# Reading a nanobody interface against a CheY-like receiver domain

The target is a bacterial response regulator receiver domain protein (CheY-like).

Target sequence: MRRKTMNILVIEDDEDKSKKIEEFISLEFPAANVQLAKSLNSGLKALIAGSEVLDIVLVDMSMPTYDISQQEPSGGAPESFAGRELLAQMRLRSINVPTIVVTMFDSFGETPKRVSLEQLIADLKSRYSPPFKGFVYYNSAQEGWRSALKQLIAESNALARK

Starting nanobody, the binder, numbered sequentially rather than by an antibody scheme: QVQLQESGGGLVQPGGSLRLSCAASGSIFRDNIMGWYRQTPGNQRELVATILDDGFTFYADSLKGRFTISRENAENTVYLQMNSLKPEDTAIYYCKYLLLDDRFDLYDYWGQGTQVTVSS

Co-folded model of the target and the binder:
Amino acid sequence: MRRKTMNILVIEDDEDKSKKIEEFISLEFPAANVQLAKSLNSGLKALIAGSEVLDIVLVDMSMPTYDISQQEPSGGAPESFAGRELLAQMRLRSINVPTIVVTMFDSFGETPKRVSLEQLIADLKSRYSPPFKGFVYYNSAQEGWRSALKQLIAESNALARK
Amino acid sequence: QVQLQESGGGLVQPGGSLRLSCAASGSIFRDNIMGWYRQTPGNQRELVATILDDGFTFYADSLKGRFTISRENAENTVYLQMNSLKPEDTAIYYCKYLLLDDRFDLYDYWGQGTQVTVSS
Repeated sequence: MRRKTMNILVIEDDEDKSKKIEEFISLEFPAANVQLAKSLNSGLKALIAGSEVLDIVLVDMSMPTYDISQQEPSGGAPESFAGRELLAQMRLRSINVPTIVVTMFDSFGETPKRVSLEQLIADLKSRYSPPFKGFVYYNSAQEGWRSALKQLIAESNALARK
Repeated sequence: QVQLQESGGGLVQPGGSLRLSCAASGSIFRDNIMGWYRQTPGNQRELVATILDDGFTFYADSLKGRFTISRENAENTVYLQMNSLKPEDTAIYYCKYLLLDDRFDLYDYWGQGTQVTVSS
């Protein structure tokens, strides 16, 4: 049965970026139901709760482990590879919801082990497909991310499957 | 350890309503997911609805609009309001409590189930 309402989870802690992504979704997919999570922990929790009904996950690579209101010394520091950890956790649990990485950064990690975006994409593609579907480089000063994201969401939804 | 106590099941006529309740007790954590599943004889349990501790909800697509999940965090209780009931809604309804710990290990707990029968 073809779904009439698309369910999208956005895992993003940056307020400006998340608002722009939500605005984009409201314009291009007006019937979509959008959940926002602001950390690795809350994102994974939402993913588990919604794994049978979610159609798409949009996730940033860098985000805190816990929401600000849940700051704990043991896990509150930002994770440069939190999006990859999400993909790993999804794979461990056989959650195959198509997942698109939307990131503002062209490199990740700290010197000397810094990883370029190209290297990261290759790693994600080889190790986490599925659920990894693709990536979008986000720059608020440009419009290219909107077209790229629209295409990936449309491709993922056309393949539709639970 | 978490214990789940379900209530509110029973016999109802088609078109009727029921409200299920599930109270969680024991080692309760604030970061949890609660939900309802249902099962008919010879079939797997199927999702009805889940609700996050912040109140965000997910519903099985075919049940949206007739069923409403809600929760009362102060009482660690989840509810399922079932309206416009049909004979095909007849099933055992199970409460589920999910905990994701600091290591991202998932622990789940199930209630014993409550029978809902929709019959003329």

Every structure and outcome here is a computed prediction, with no laboratory measurement behind it.

## CDR3 and CDR2 along the target's helix

Q: What happens when the binder's CDR3 takes two swaps, Leu100 to Tyr and Asp105 to Gln?

A: The modelled interaction gets much weaker. Leu100 nestles against the target's helical Leu44, Lys45 and Ile48, whereas Tyr keeps only Lys45. Position 105 just grazes target Arg93 either way, and binder Phe104 loses target Asn41. A long, polar-tipped ring probably suits this greasy patch poorly. The start remains the running best.

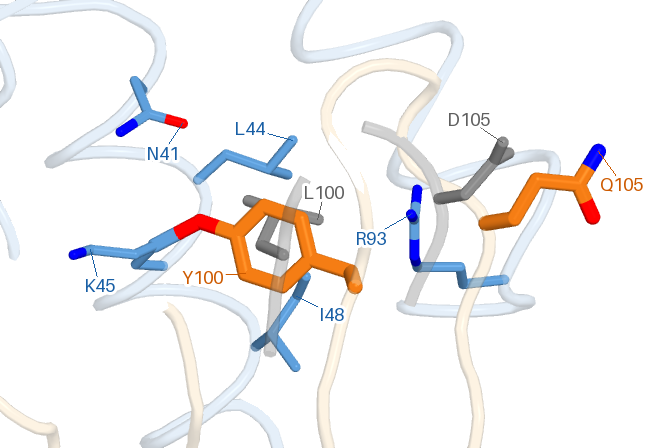
Leu100 to Tyr and Asp105 to Gln near target Leu44, Lys45, Ile48 and Arg93, with old side chains gray, new ones orange and target residues blue. Throughout, dashed lines are the polar contacts of just the one model drawn; the text counts only contacts that most of the models share.

Q: How about Thr50 to Val and Asp53 to Gln, both in CDR2?

A: The modelled interaction weakens sharply. Val still touches target Ala49 but lacks the hydroxyl that lets Thr hydrogen-bond to its backbone. Gln gives up Asp53's salt bridge to target Lys45 and finds no lasting partner. Either loss could be responsible.

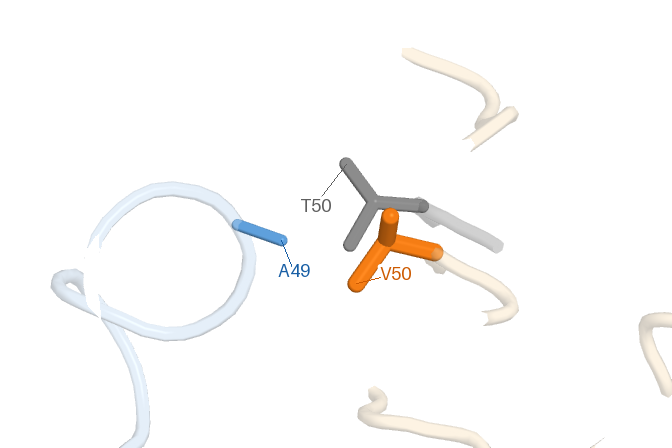
Thr50 to Val beside target Ala49.

Q: What do Leu52 to His, Phe58 to Trp and Phe104 to Val do together?

A: They make the modelled interaction far weaker. The variant cannot be placed reliably, so only the old contacts are known. Leu52 lies on target Lys45, Ala46 and Ala49; Phe58 covers target Ala49, Gly50, Val53 and Leu54; and CDR3's Phe104 meets target Leu40, Asn41, Leu44 and Gln89. Reshaping so much nonpolar surface at once may spoil the fit.

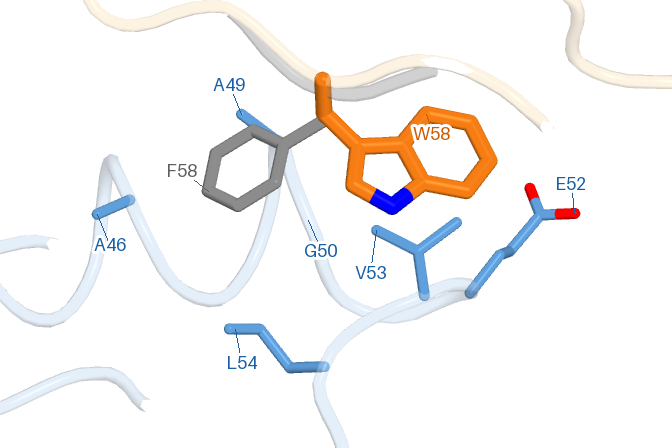
Phe58 to Trp, overlaid on the earlier pose, near target Ala49, Gly50, Val53 and Leu54.

## The aromatic positions and their neighbours

Q: What comes of Phe56 to Ile in CDR2 with Leu99 to Ile in CDR3?

A: The modelled interaction gets stronger. Ile56 rests on Gln35, in a target strand, as Phe did, and position 99 has no persistent contact before or after. Binder Phe58 trades target Val53 for Gln35 and Ala46, and binder Asp31 settles against target Lys45. A smaller side chain at 56 may give Phe58 room, though Ile99 could help by shaping its loop. Both swaps enter the running best.

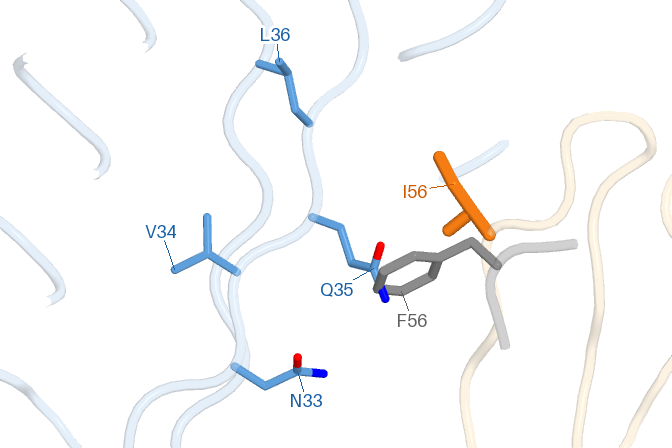
Phe56 to Ile beside target Val34, Gln35 and Leu36.

Q: And Phe58 to Glu, Tyr59 to Arg and Phe104 to Leu?

A: A much weaker modelled interaction results, with no trustworthy pose. In the running best, Phe58 and Phe104 each cover a broad, largely nonpolar patch, while Tyr59 only brushes target Val53. Glu would put a charge on one patch and Leu would offer less surface to the other, both plausible costs.

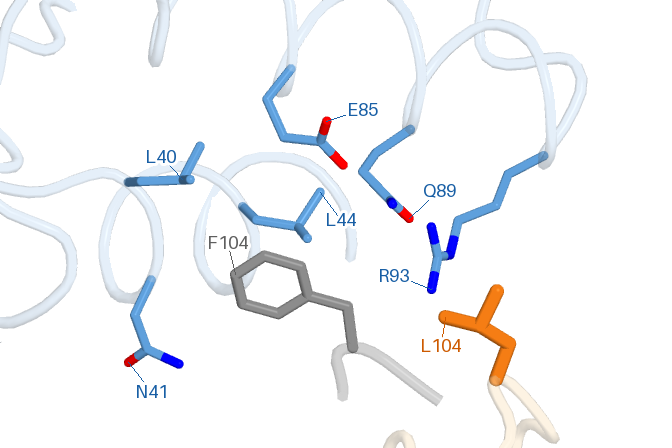
Phe104 to Leu, overlaid on the earlier pose, near target Leu40, Leu44, Gln89 and Arg93.

Q: How does the binder fare with Arg30 to Lys in CDR1, Phe58 to Asp and Leu100 to Ile?

A: The modelled interaction is far weaker, and the pose is again uncertain. Lys keeps the charge Arg30 uses to pair with target Glu72, and Ile keeps Leu100's greasiness while changing its shape. Asp58 is the likeliest culprit, since burying a carboxylate is costly, but the swaps cannot be separated.

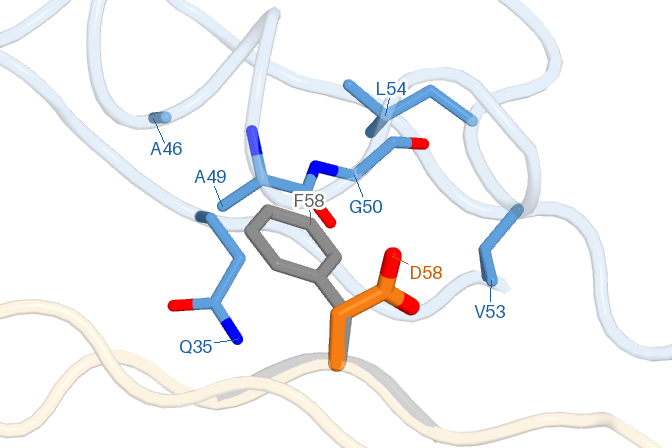
Phe58 to Asp, overlaid on the earlier pose, near target Gln35, Ala46, Ala49 and Leu54.

## Where the three loops meet the target

Q: What follows from Arg30 to Ser, Leu52 to Thr and, in CDR3, Asp102 to Arg?

A: The modelled interaction strengthens. Ser30 drops the salt bridge to Glu72, in a target loop, but Arg102 takes it over and leans on target Tyr66, which Asp hardly reached. Thr52 keeps Lys45 while releasing target Ala46 and Ala49. Around it, binder Asp53 presses against Lys45, Asp54 hydrogen-bonds to target Ser42, and Ile56 reaches Ala46. The gain may come from the relocated charge, a closer-sitting CDR2, or both. All three swaps join the running best.

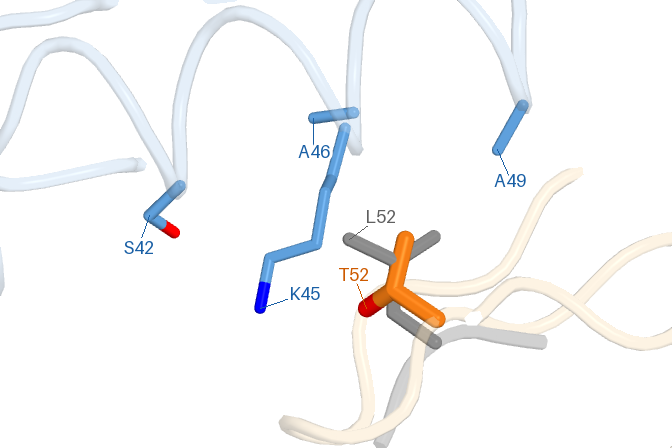
Leu52 to Thr near target Ser42, Lys45, Ala46 and Ala49.

Q: What if Thr52 to Leu comes with Tyr59 to His and Phe104 to Tyr?

A: The modelled interaction gets weaker. Leu52 regains target Ala46 and Ala49, but the contacts just gained by binder Asp53, Asp54 and Ile56 vanish, suggesting that its bulk props CDR2 away. Tyr104 keeps the backbone hydrogen bond to target Arg93 yet loses target Leu40. Position 59 stays marginal.

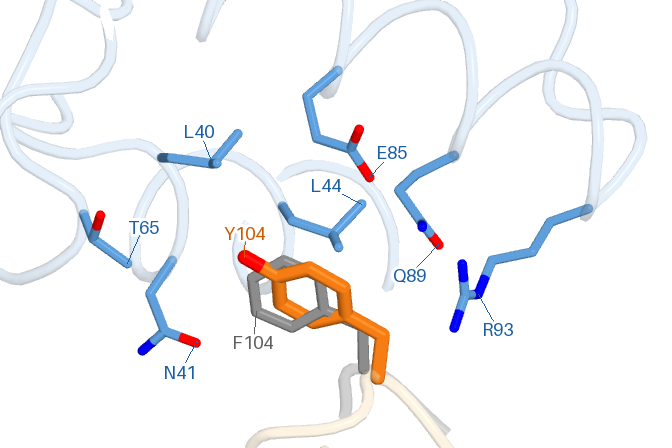
Phe104 to Tyr near target Leu40, Leu44, Gln89 and Arg93.

Q: Where do Thr50 to Arg, Arg102 to Tyr and CDR3's Leu106 to Met lead?

A: They lead to a weaker modelled interaction. Arg50 hydrogen-bonds to the backbone of target Ile48 and Ala49 and pairs with target Glu52, although binder framework residue Leu47 loses Glu52. Tyr102 holds neither Tyr66 nor Glu72, and Met106 keeps Ile48 but lets go of target Arg93. New polar contacts at 50 apparently cannot offset these losses.

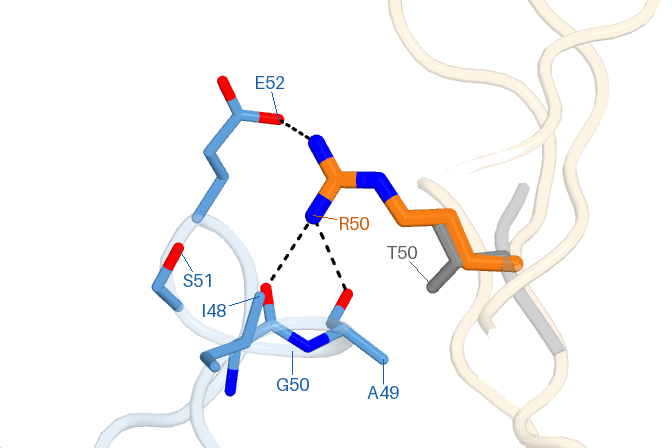
Thr50 to Arg near target Ile48, Ala49 and Glu52.

Q: What is the effect of Leu98 to Glu and Asp108 to Glu, at the ends of CDR3?

A: The modelled interaction stays about the same. Position 98 merely skims target Ile48 with either side chain, and 108 has no steady partner, which probably explains the tolerance. Binder Asp54's hydrogen bond to target Ser42 disappears without evident cost. Neither swap is kept.

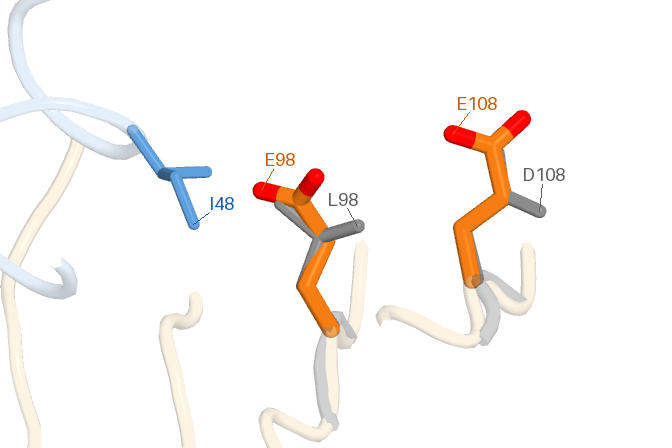
Leu98 to Glu and Asp108 to Glu, with target Ile48.

## CDR2 and the patch around target Ala49

Q: How do Asn32 to Trp in CDR1, Thr50 to Met and Phe58 to Thr play out?

A: The modelled interaction weakens. Thr58 retains target Ala49, Gly50 and Val53 but falls short of Gln35, Ala46 and Leu54. Met50 loses the hydrogen bond to Ala49's backbone, and Trp32, like Asn, scarcely meets target Lys45. New framework hydrogen bonds, from binder Tyr37 to target Glu52 and binder Asp61 to target Asn7, seem not to compensate.

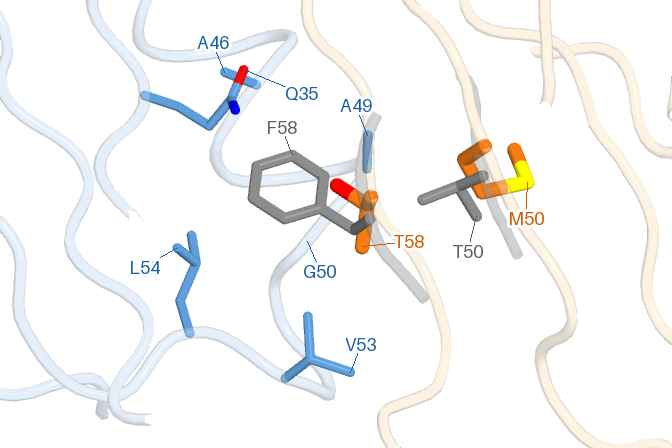
Phe58 to Thr and Thr50 to Met near target Gln35, Ala46, Ala49 and Leu54.

Q: What about Asp54 to Ser, Phe58 to Ile and Phe104 to Leu?

A: The modelled interaction comes out weaker. Ser54 removes a negative charge near target Asp67 but loses the bond to Ser42. Ile58 reaches only target Gly50, Val53 and Leu54, Leu104 misses target Leu40, and binder Thr50's hydrogen bond goes too. Being hydrophobic may not suffice where a flat ring spans more surface.

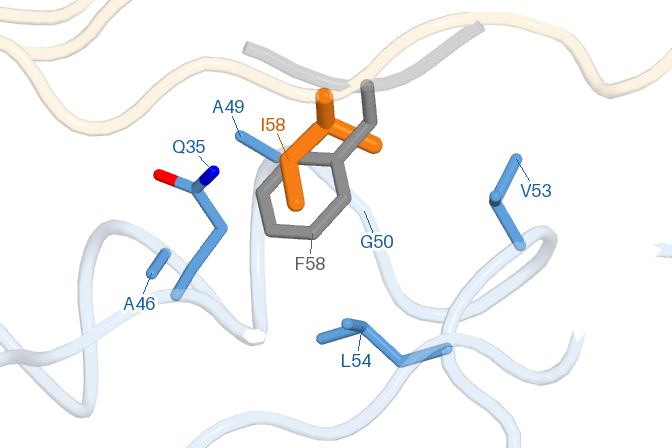
Phe58 to Ile near target Ala49, Gly50, Val53 and Leu54.

Q: What happens with Thr57 to Ile in CDR2 and Asp101 to Thr in CDR3?

A: Little changes in the modelled interaction. Position 57 hydrogen-bonds to target Gln35 through its own backbone, which Ile does as readily as Thr. Position 101 has no stable contact in either form. The running best stands.

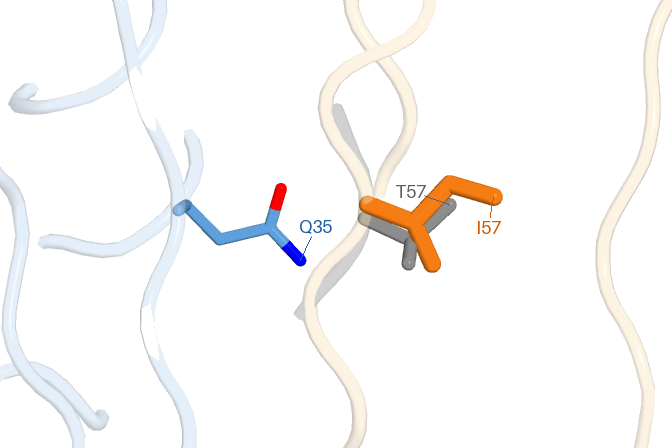
Thr57 to Ile beside target Gln35.

## The residues around target Lys45

Q: How does a variant with Asp31 to Glu and Ile33 to Asp in CDR1, plus Ile56 to Lys, behave?

A: The modelled interaction becomes much weaker, and the binder adopts a different pose. Ile33 sits on target Lys45, Ile48 and Ala49, but Asp33 pairs with target Arg93 instead. Glu31 loses the Lys45 salt bridge and Lys56 leaves target Gln35 and Ala46, neither finding a replacement. Charges at formerly nonpolar contacts plausibly drive the move.

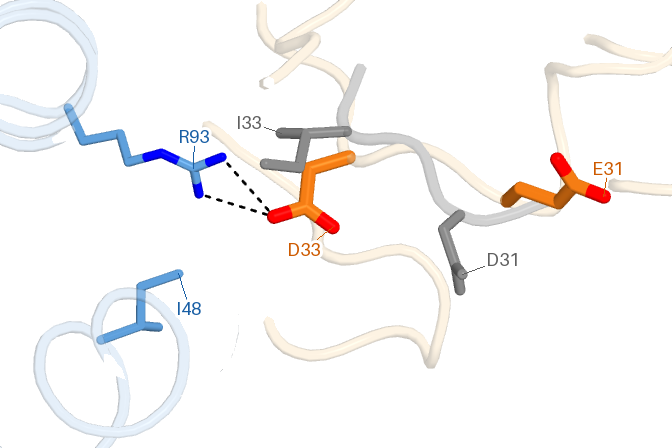
Ile33 to Asp and Asp31 to Glu near target Ile48 and Arg93, with the old binder overlaid on the new pose.

Q: What do Asp31 to Tyr and Phe58 to His bring?

A: They bring a weaker modelled interaction. Tyr31 exchanges the Lys45 salt bridge for contact with target Asn41 and Tyr66. His58 keeps target Ala46, Gly50 and Leu54 but loses Gln35, Ala49 and Val53. Its smaller, more polar ring probably covers the patch less well, though either swap could matter.

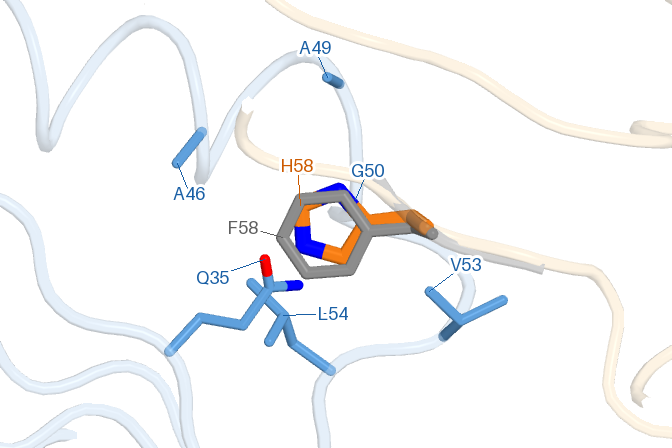
Phe58 to His near target Ala46, Ala49, Gly50 and Leu54.

Q: And Asp31 to Asn together with Thr57 to Ile?

A: The modelled interaction is essentially unchanged. Asn31 replaces the salt bridge with hydrogen bonds to target Asn41 and Lys45, while Ile57 preserves the backbone bond to target Gln35. A short polar group appears able to stand in for the charge at 31. The swaps are not carried forward.

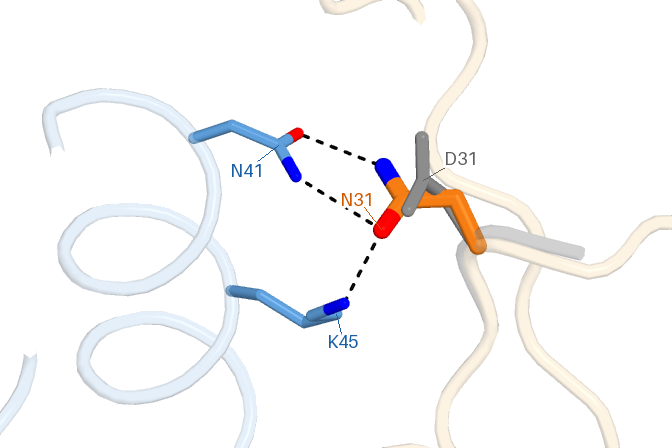
Asp31 to Asn beside target Asn41 and Lys45.

Q: What results from Asp54 to Trp and Arg102 to Met?

A: The modelled interaction gets weaker. Trp54 trades the Ser42 hydrogen bond for packing against target Ser42, Lys45 and Ala46, while binder Thr52, Asp53 and Ile56 lose packing there, perhaps crowded out. Uncharged Met102 cannot pair with target Glu72 and barely reaches Tyr66.

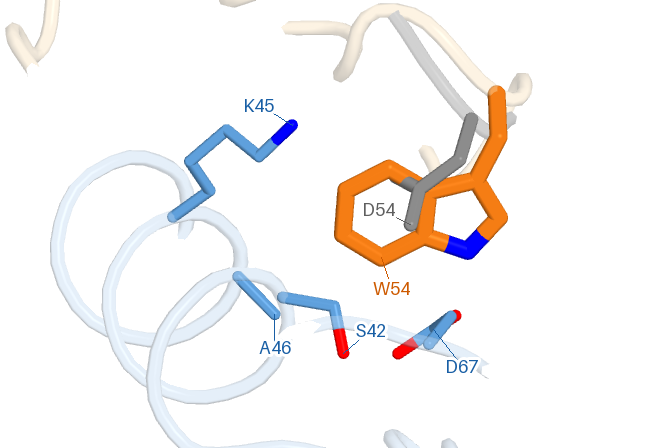
Asp54 to Trp near target Ser42, Lys45, Ala46 and Asp67.

## The whole interface

The overall best carries Arg30 to Ser, Leu52 to Thr, Phe56 to Ile, Leu99 to Ile and Asp102 to Arg. Its modelled interaction is much stronger than the start's, and its interface is predicted with confidence.

Final sequence: QVQLQESGGGLVQPGGSLRLSCAASGSIFSDNIMGWYRQTPGNQRELVATITDDGITFYADSLKGRFTISRENAENTVYLQMNSLKPEDTAIYYCKYLILDRRFDLYDYWGQGTQVTVSS

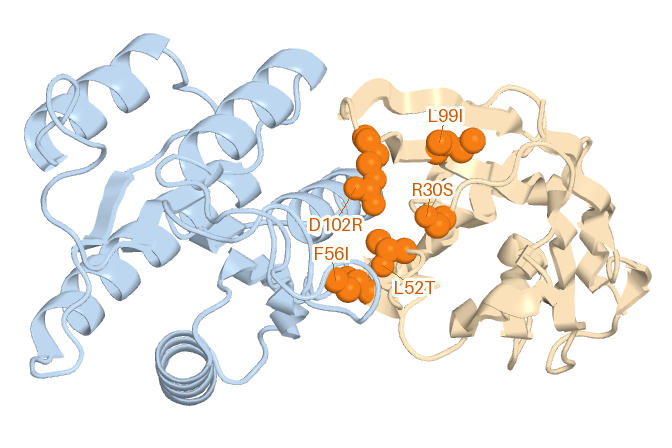
The final complex, with the target pale blue, the binder pale orange and side chains that differ from the start as orange spheres.

What does this target want? Every variant combines swaps, so each preference is an inference. The predictions favor nonpolar cover along the target's helix from Leu40 to Ala49 and just beyond it, supplied by binder Ile33, Leu100, Leu106, Phe58 and Phe104. Every variant that replaces either Phe has a weaker modelled interaction.

They also favor well-placed polar partners: binder Thr50 for the backbone of target Ala49, Asp53 and Asp or Asn at 31 for target Lys45, and Arg102 for target Tyr66 and Glu72. Compact side chains such as Thr52 and Ile56 seem to let CDR2 sit close, while binder positions 57, 98, 101 and 108 tolerate the swaps tried.

The predictions argue against charges at binder positions 33 and 58, bulk at 52, 54 and 100, and giving up the positive charge at 102.